# Editing a nanobody against a GntR family regulator

The starting design is a nanobody of 126 residues that sits against a largely helical surface of a GntR family transcriptional regulator from Actinomycetes.

Target sequence: MFDDTRPIFLQLADRVANDVLRGVYEEEQQVPSTNELAAYLRINPATAGKALNRLVDAGVLYKKRGIGMFVSTGAKALIADERQQAFVDRYVVPLIAEAGTLGLSTPDIVRLIEQKAKESAQ

Starting nanobody: QVQLQESGGGLVQAGGSLRLSCAASGSISSTNLMGWYRQAPGKEREFVAGIFSLGNTAYADSVKGRFTISRDNAKNTVYLQMNSLKPEDTAVYYCAVKNINLLSDDDDDDLFKIYWGQGTQVTVSS

Predicted starting complex, target first:
């Protein structure tokens, strides 16, 4: 299901990338065609095409002429690295900045993380 | 602009080893791939190995177990250790740096920009 806060082609690109990261599509596996995705998701084929072409440009997918699109070798590592960098930017950088204003050292931060991680484990 | 300087190619007998290096200068996105591609005569350029900014690696199946990629972020340098070389490894090896901004909401031309080195010849004699 797509929301209206972002263009549909970006949301679709994210979903396909997530499927690659989770192993739904293995590296070198053929992914559904533009028309198959458009029909399944009930979206405009041009929108599905834009999403898949973005993934080709990023190096997540590659085209075999006359056959279709396939997951690139290295696609999992590419997506994992970008998601880890986003995690660092969204959570770790602000954490370090706030800790600095509170006088917490890096060892203090690590201790707190370890403590809270234990509390979250059932 | 990113400038790439490769070194370490040459002629080696089958079973031998070579180490390629590539130093990058200029502006690189925070999420990036540094790595190696190769092109044999009459063939398309193919991915060999890559290492991402946080250390995730990828290898082509044909080189797994024989090649090891590493990076020194302080020097912006990537290394490819090539062991157990075979004649089919003969190619021009290109260093590459690729911007990766897949999660960006932008549609900018530079989101996935690739910068290429000049290439270094690796020749493996039988």
């Amino acid at each position: 299901m797509f929301d209206d806060t972002r263009p549909i082609f970006l949301q679709l690109a994210d979903r396909v990338a997530n499927d690659v990261l989770r192993g739904v599509y293995e590296e070198e596996q053929q992914v559904p065609s533009t028309n198959e995705l458009a029909a399944y998701l009930r979206i405009n084929p041009a929108t599905a095409g834009k999403a898949l072409n973005r993934l080709v440009d990023a190096g997540v997918l590659y085209k075999k002429r006359g056959i279709g699109m396939f997951v690139s070798t290295g696609a999992k590592a590419l997506i994992a690295d970008e998601r880890q960098q986003a995690f660092v930017d969204r959570y770790v950088v602000p954490l370090i900045a706030e800790a600095g204003t509170l006088g917490l050292s890096t060892p203090d931060i690590v201790r707190l993380i370890e403590q809270k991680a234990k509390e979250s484990a059932q | 602009q990113v400038q790439l300087q490769e070194s370490g190619g040459g002629l080696v007998q089958a079973g031998g080893s070579l180490r390629l290096s590539c130093a990058a200068s200029g502006s690189i996105s925070s999420t990036n791939l540094m790595g190696w591609y190769r092109q044999a005569p009459g063939k398309e350029r193919e991915f060999v190995a890559g290492i991402f900014s946080l250390g995730n690696t990828a290898y082509a199946d044909s080189v797994k177990g024989r090649f090891t990629i590493s990076r020194d972020n302080a020097k912006n340098t990537v290394y490819l250790q090539m062991n157990s070389l075979k004649p089919e490894d003969t190619a021009v090896y290109y260093c590459a740096v690729k911007n990766i901004n897949l999660l960006s909401d932008d549609d900018d031309d530079d989101l996935f920009k690739i910068y290429w080195g000049q290439g270094t010849q690796v020749t493996v004699s039988s």

The nanobody's CDR2 loop lies along the target helix running through A77, D81 and Q85, while CDR1 touches target E82. CDR3 spans that helix and the one carrying R54, D57 and A58, and reaches R6 and L10. Numbering is sequential along each chain, with no antibody scheme applied.

All structures and effects on binding here come from computation, not from measurement. Edits are always in the nanobody, and each design is compared with the baseline, the best design so far.

## Design 1: F112W

F112 in CDR3 rests against target R54, D57 and A58. What happens with a larger aromatic ring?

Prediction: The edit is predicted to be very harmful, and no reliable binding pose emerges. Tryptophan's double ring may be too bulky for this spot on the helix. The starting design remains the baseline.

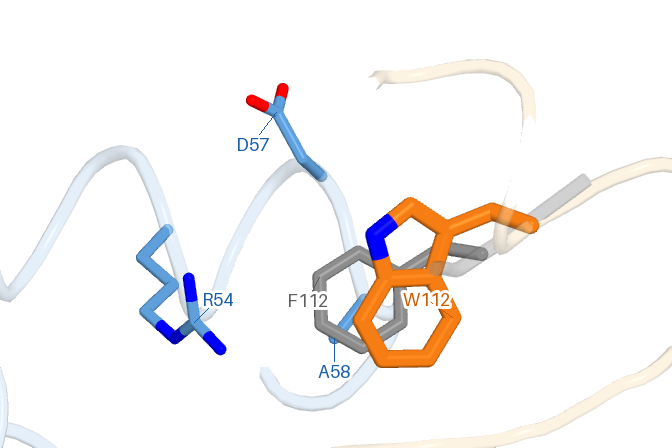
F112W beside target R54, D57 and A58, with the old side chain gray, the new one orange and target residues blue. These views use one predicted model apiece and draw its polar contacts as dashes; a bond that most other predictions lack is treated as absent in the text.

## Design 2: L102H/S104T

L102 packs against target L55 and makes backbone hydrogen bonds to R54 and E82; the backbone of S104 also bonds to R54. How do histidine and threonine fare here?

Prediction: Together they are predicted to be severely harmful, leaving the placement uncertain. Histidine may be too polar to replace leucine, or threonine's branch may strain the loop. Neither is kept.

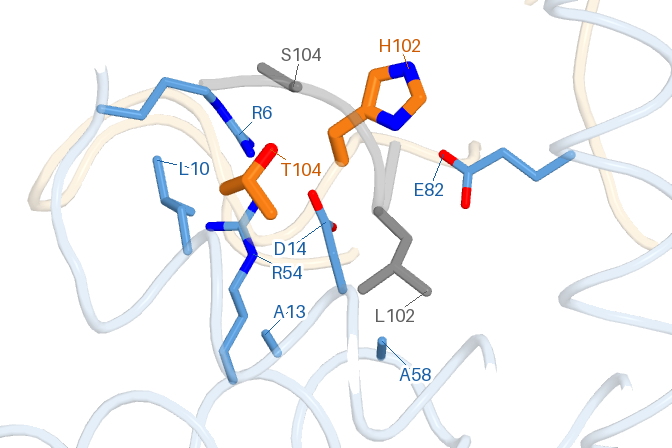
L102H/S104T, overlaid on the earlier pose, near target R54, A58 and E82.

## Design 3: D106P

D106 in CDR3 hydrogen-bonds to target R54 through its backbone. What does proline do?

Prediction: Proline is predicted to be very harmful and is discarded. The model settles on no convincing complex, perhaps because proline's ring restricts the backbone and reshapes the loop.

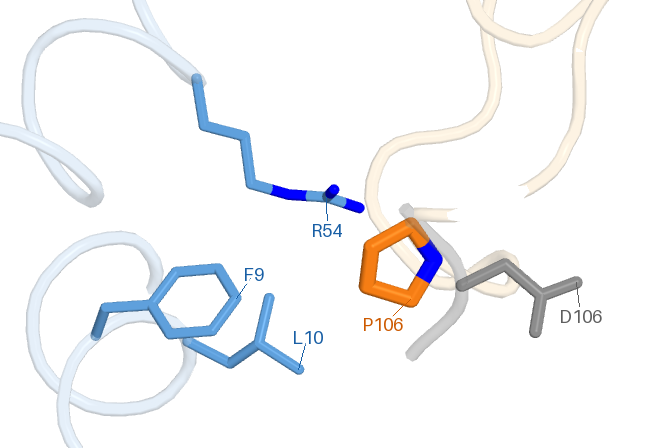
D106P near target F9, L10 and R54.

## Design 4: F52Y/L102G

F52 in CDR2 lies on target A77, L78 and D81, and L102 lies against L55. What follows from adding a hydroxyl to the first and removing the side chain of the second?

Prediction: This pair is expected to be strongly harmful, with no dependable pose, so the baseline stands. Glycine gives up packing and loosens the loop, while tyrosine brings a polar group to a partly nonpolar patch. Either could be responsible.

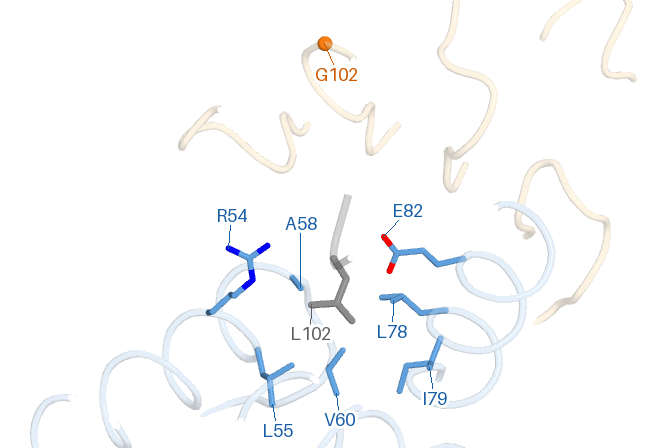
L102G, overlaid on the earlier pose, among target R54, L55, L78 and E82.

## Design 5: F52W/L103E

F52 covers target A77, L78 and D81, while L103 leans on E82 and R83 and bonds to E82 through its backbone. Is there a place for a larger ring and a negative charge?

Prediction: The combination is predicted to be very harmful and is dropped. No pose can be trusted. Tryptophan might crowd the helix, and glutamate might be repelled by target E82 despite the neighboring R83.

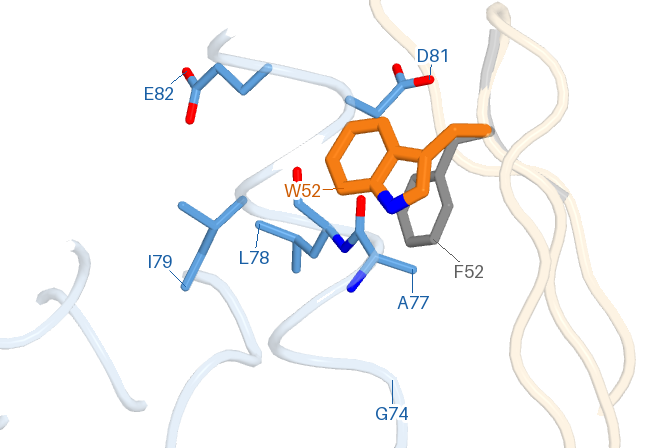
F52W, overlaid on the earlier pose, beside target A77, L78 and D81.

## Design 6: S30R

S30 in CDR1 has no consistent contact with the target. Does a long, positive side chain change anything?

Prediction: Arginine is predicted to be helpful. R30 packs against target Q85 and forms a salt bridge with D89, so the likely explanation is that it reaches an acidic partner too distant for serine. S30R enters the baseline.

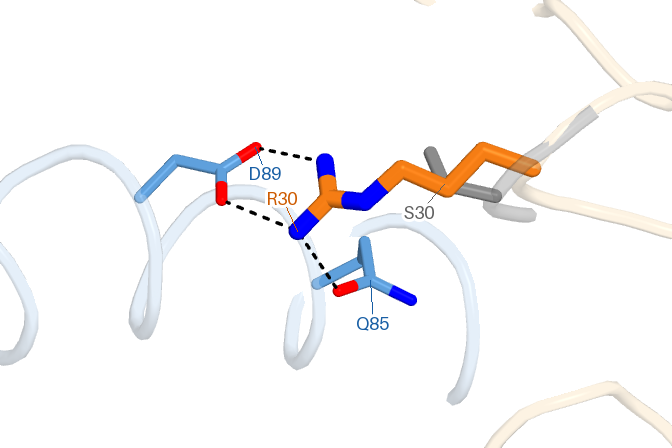
S30R with target Q85 and D89.

## Design 7: T31S/K98R

T31 touches target E82. K98 in CDR3 bonds to the backbone of target D57 and rests on target A58. What do these conservative swaps bring?

Prediction: They are predicted to be harmless but bring no gain, and are not adopted. S31 adds hydrogen bonds to target D81 and the E82 backbone, and R98 bonds to the backbones of D57 and A58. Nanobody N56, however, loses its bond to D81, so gains and losses may cancel.

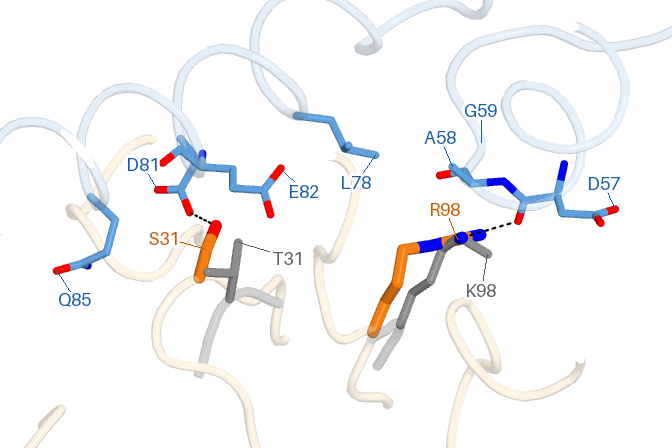
T31S/K98R near target D57, A58, D81 and E82.

## Design 8: T31S/S53A

T31 sits against target E82, and S53 in CDR2 bonds to D81 through both backbone and side chain. What if each becomes smaller?

Prediction: The model rates the pair as helpful, and both edits join the baseline. S31 hydrogen-bonds to target E82 and Q85, while A53 keeps the backbone bond to D81, suggesting that the hydroxyl at 53 is dispensable. R30 no longer packs against Q85. Neither edit is tested alone, so the credit is shared.

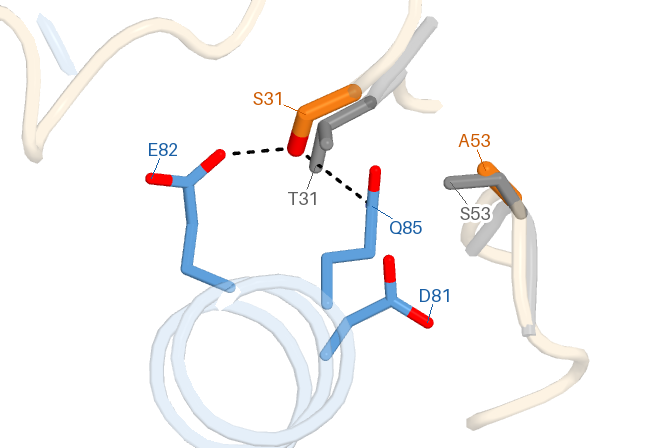
T31S/S53A beside target D81, E82 and Q85.

## Design 9: A58M/F112D

The nanobody's A58 only grazes target G74, while F112 covers target R54, D57 and A58. How does the interface take methionine and aspartate?

Prediction: These edits are predicted to be severely harmful, with no credible pose, and are set aside. Aspartate removes the ring and brings a negative charge near target D57, a plausible cause, though methionine could also crowd G74.

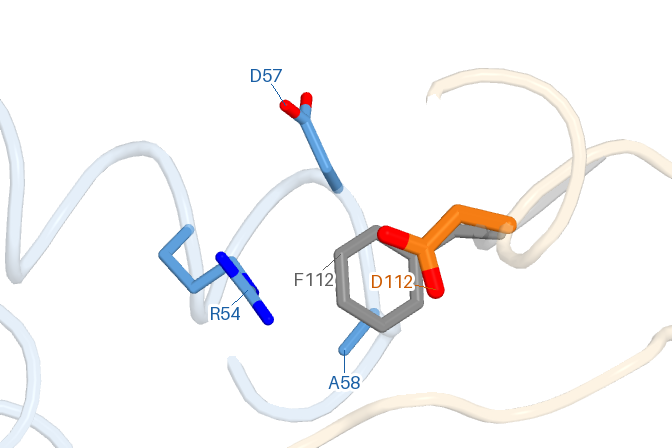
F112D beside target R54, D57 and A58.

## Design 10: L54M/D106E

L54 in CDR2 packs on target D81, Q84 and Q85, with a backbone bond to D81. D106 has its backbone bond to target R54. What comes of longer side chains of similar character?

Prediction: Both edits move into the baseline, as the pair is predicted to be helpful. M54 keeps leucine's contacts, E106 only brushes target R54, and nanobody D107 loses a salt bridge to K50. These contacts do not explain the gain, though flexible methionine may fit the helix more comfortably.

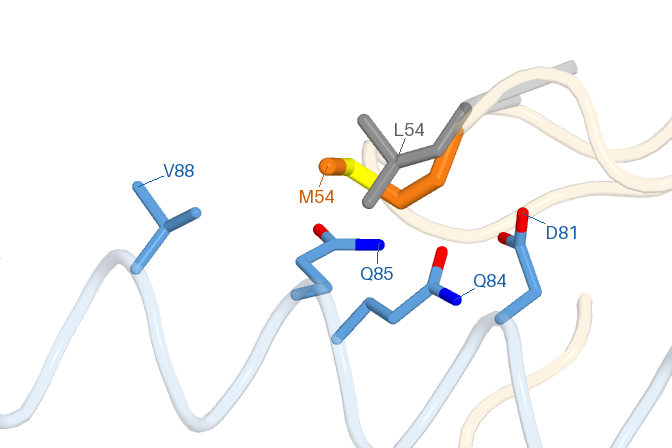
L54M against target D81, Q84, Q85 and V88.

## Design 11: K98A/E106D

K98 bonds to the backbone of target D57 and lies against target A58, whereas E106 hardly reaches R54. What if both are shortened?

Prediction: Shortening them is predicted to be very harmful, and the pose becomes unreliable. Earlier baselines dock with D106, so suspicion falls mainly on K98A, which removes a hydrogen-bond donor at the end of a target helix. The baseline is unchanged.

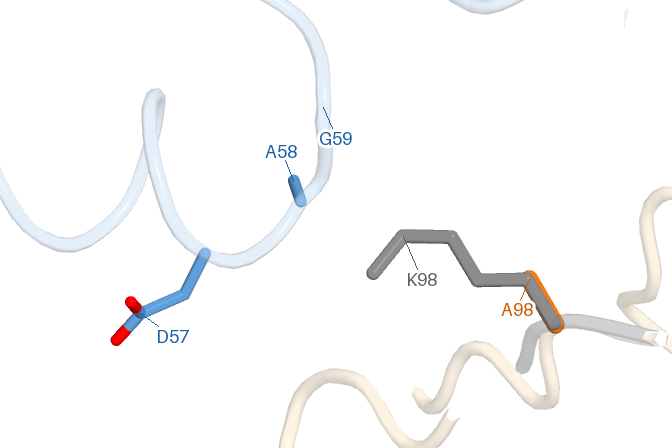
K98A, overlaid on the earlier pose, near target D57, A58 and G59.

## Design 12: S31N/M54L

S31 hydrogen-bonds to target E82, and M54 lies across D81, Q84 and Q85. How does asparagine do alongside a return to leucine?

Prediction: This design is predicted to be harmful and is not kept. N31 bonds to target Q85 instead of E82, and nanobody I100 and L102 stop packing against E82. L54 has the same partners as methionine. The weaker hold on E82 may matter, although reversing L54M could also contribute.

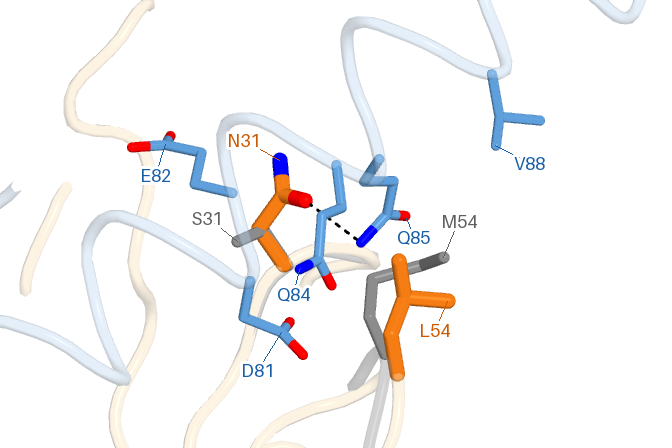
S31N/M54L near target D81, E82, Q84 and Q85.

## Design 13: S31Y/M54S

Again S31 starts on target E82, and M54 on D81, Q84 and Q85. What if the small residue grows and the long one shrinks?

Prediction: The exchange is predicted to be strongly harmful, so the baseline holds. Y31 packs against target E82, Q85 and A86 and bonds to D89. But S54 no longer packs on D81 or Q84, A53 loses its backbone bond to D81, and F52 leaves A77. The new CDR1 contacts seem to come at the expense of CDR2's fit.

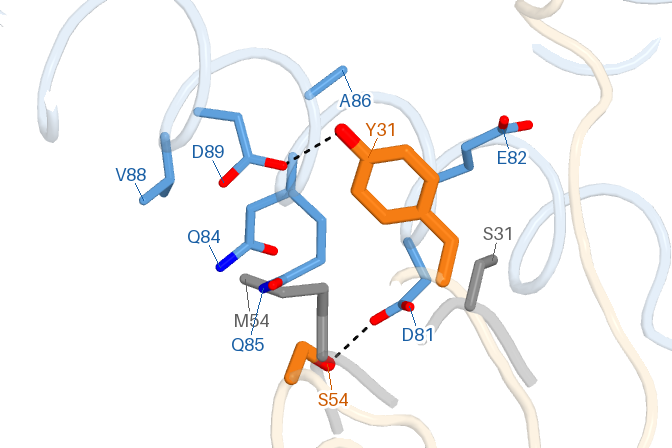
S31Y/M54S along target D81, E82, Q85 and D89.

## Design 14: R30V/F52I

R30 pairs with target D89, and F52 spans A77, L78 and D81. Can branched aliphatic residues take their places?

Prediction: The replacements are expected to be very harmful and are rejected. V30 touches target Q85 but cannot form the salt bridge, and I52 misses L78. Nanobody F47 also leaves T73, and A53 loses its bond to D81. Lost charge pairing and reduced packing probably both count.

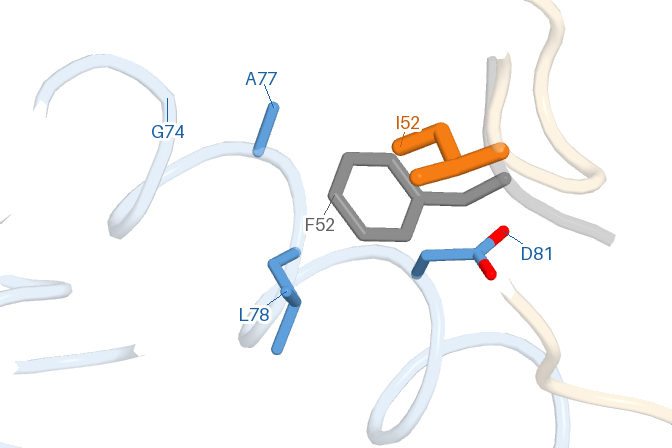
F52I beside target G74, A77, L78 and D81.

## Design 15: L102I/F112Y

L102 now packs against target E82, with backbone bonds to R54 and E82, while F112 rests on R54, D57 and A58. How do their close chemical relatives perform?

Prediction: Even these small changes are predicted to be very harmful, and neither is retained. I102 gains packing on target L78 but loses the backbone bond to R54, and Y112 also loses contact with R54. The grip on that arginine may depend on precise side-chain shapes.

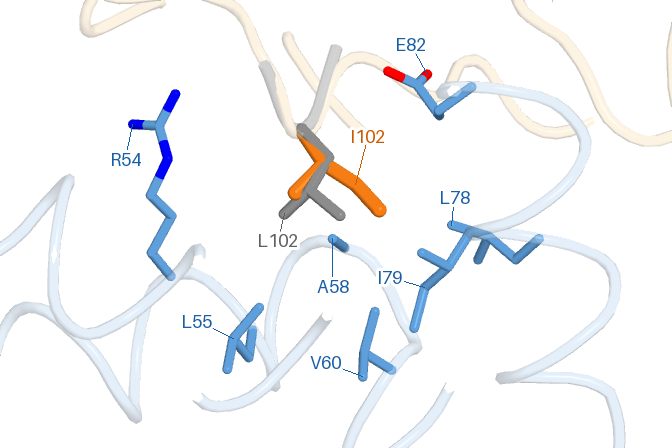
L102I among target R54, L55, L78 and E82.

## Design 16: N56H/Y59P

In CDR2, N56 packs against target A77 and D81 and hydrogen-bonds to D81 and Q84; Y59 just skims T73. What do histidine and proline change?

Prediction: The pair is computed to be harmful, leaving the baseline in place. H56 adds contact with target A80 and keeps a bond to D81, but not to Q84. P59 has no stable contact, F47 leaves T73, and S31 loses its bond to E82. The missing bonds or a proline-distorted strand could explain the decline.

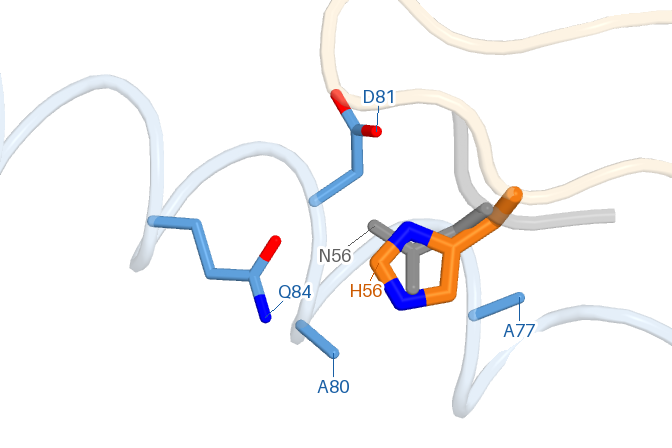
N56H beside target A77, A80, D81 and Q84.

## Design 17: Y59V/D107Q

Y59 lightly touches target T73, and D107 now has no persistent partner. What is the effect of valine and glutamine?

Prediction: They are predicted to be harmless, with no advantage that would replace the baseline. V59 still skims target T73 and Q107 only brushes F9, suggesting that both side chains are peripheral.

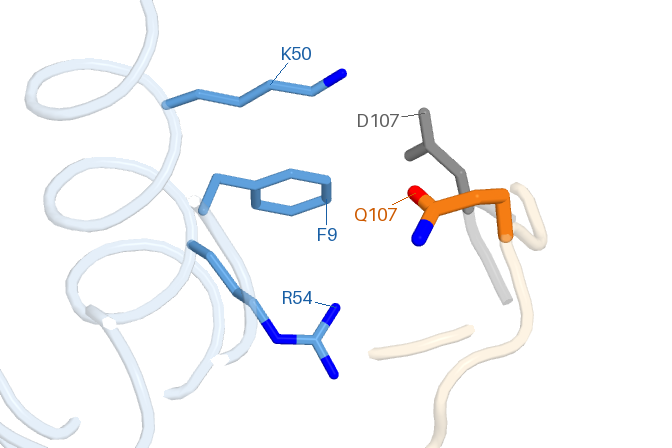
D107Q near target F9, K50 and R54.

## The resulting design: S30R/T31S/S53A/L54M/D106E

Design 10 is the best overall. It is predicted to bind far better than the starting design, with a confidently modelled interface.

Final nanobody: QVQLQESGGGLVQAGGSLRLSCAASGSISRSNLMGWYRQAPGKEREFVAGIFAMGNTAYADSVKGRFTISRDNAKNTVYLQMNSLKPEDTAVYYCAVKNINLLSDEDDDDLFKIYWGQGTQVTVSS

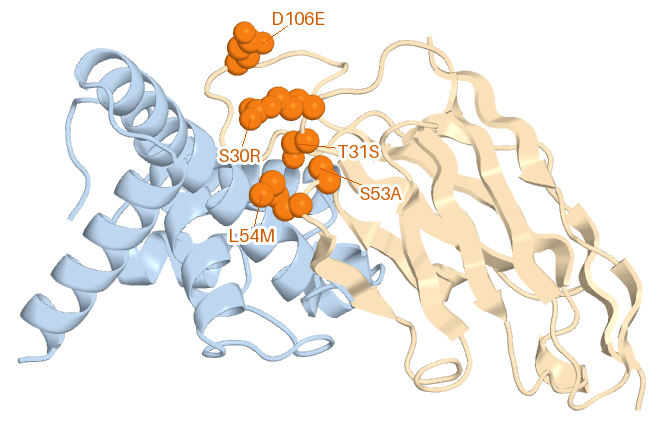
The whole final complex, with the target pale blue, the nanobody pale orange and side chains that differ from the start as orange spheres.

## What this target wants from a binder

Along the target helix from A77 to D89, the predictions favor arginine at nanobody position 30 to pair with D89, the only gain traced to a single edit. They also favor a small hydrogen-bonding residue at 31 for E82, phenylalanine at 52 over A77 and L78, and asparagine at 56 for D81 and Q84. Alanine at 53 and methionine at 54 hold D81 through their backbones, with methionine also covering Q84 and Q85.

Around target R54, D57 and A58, they favor phenylalanine at 112 and a long, positive donor at 98, either lysine or arginine. Leucines at 102 and 103 lie against target E82, the backbones of 102 and 104 hold R54, and D105 pairs with R6. Glutamate at 106 accompanies a gain, while 59 and 107 appear to allow some variation.

The clearest things to avoid are tryptophan at 112 and proline at 106. Every design that alters 52 or 102 is also predicted to be much weaker, although each carries a second edit. Overall, the predictions favor preserving the shapes of these central side chains and adding a complementary charge at the edge of the interface.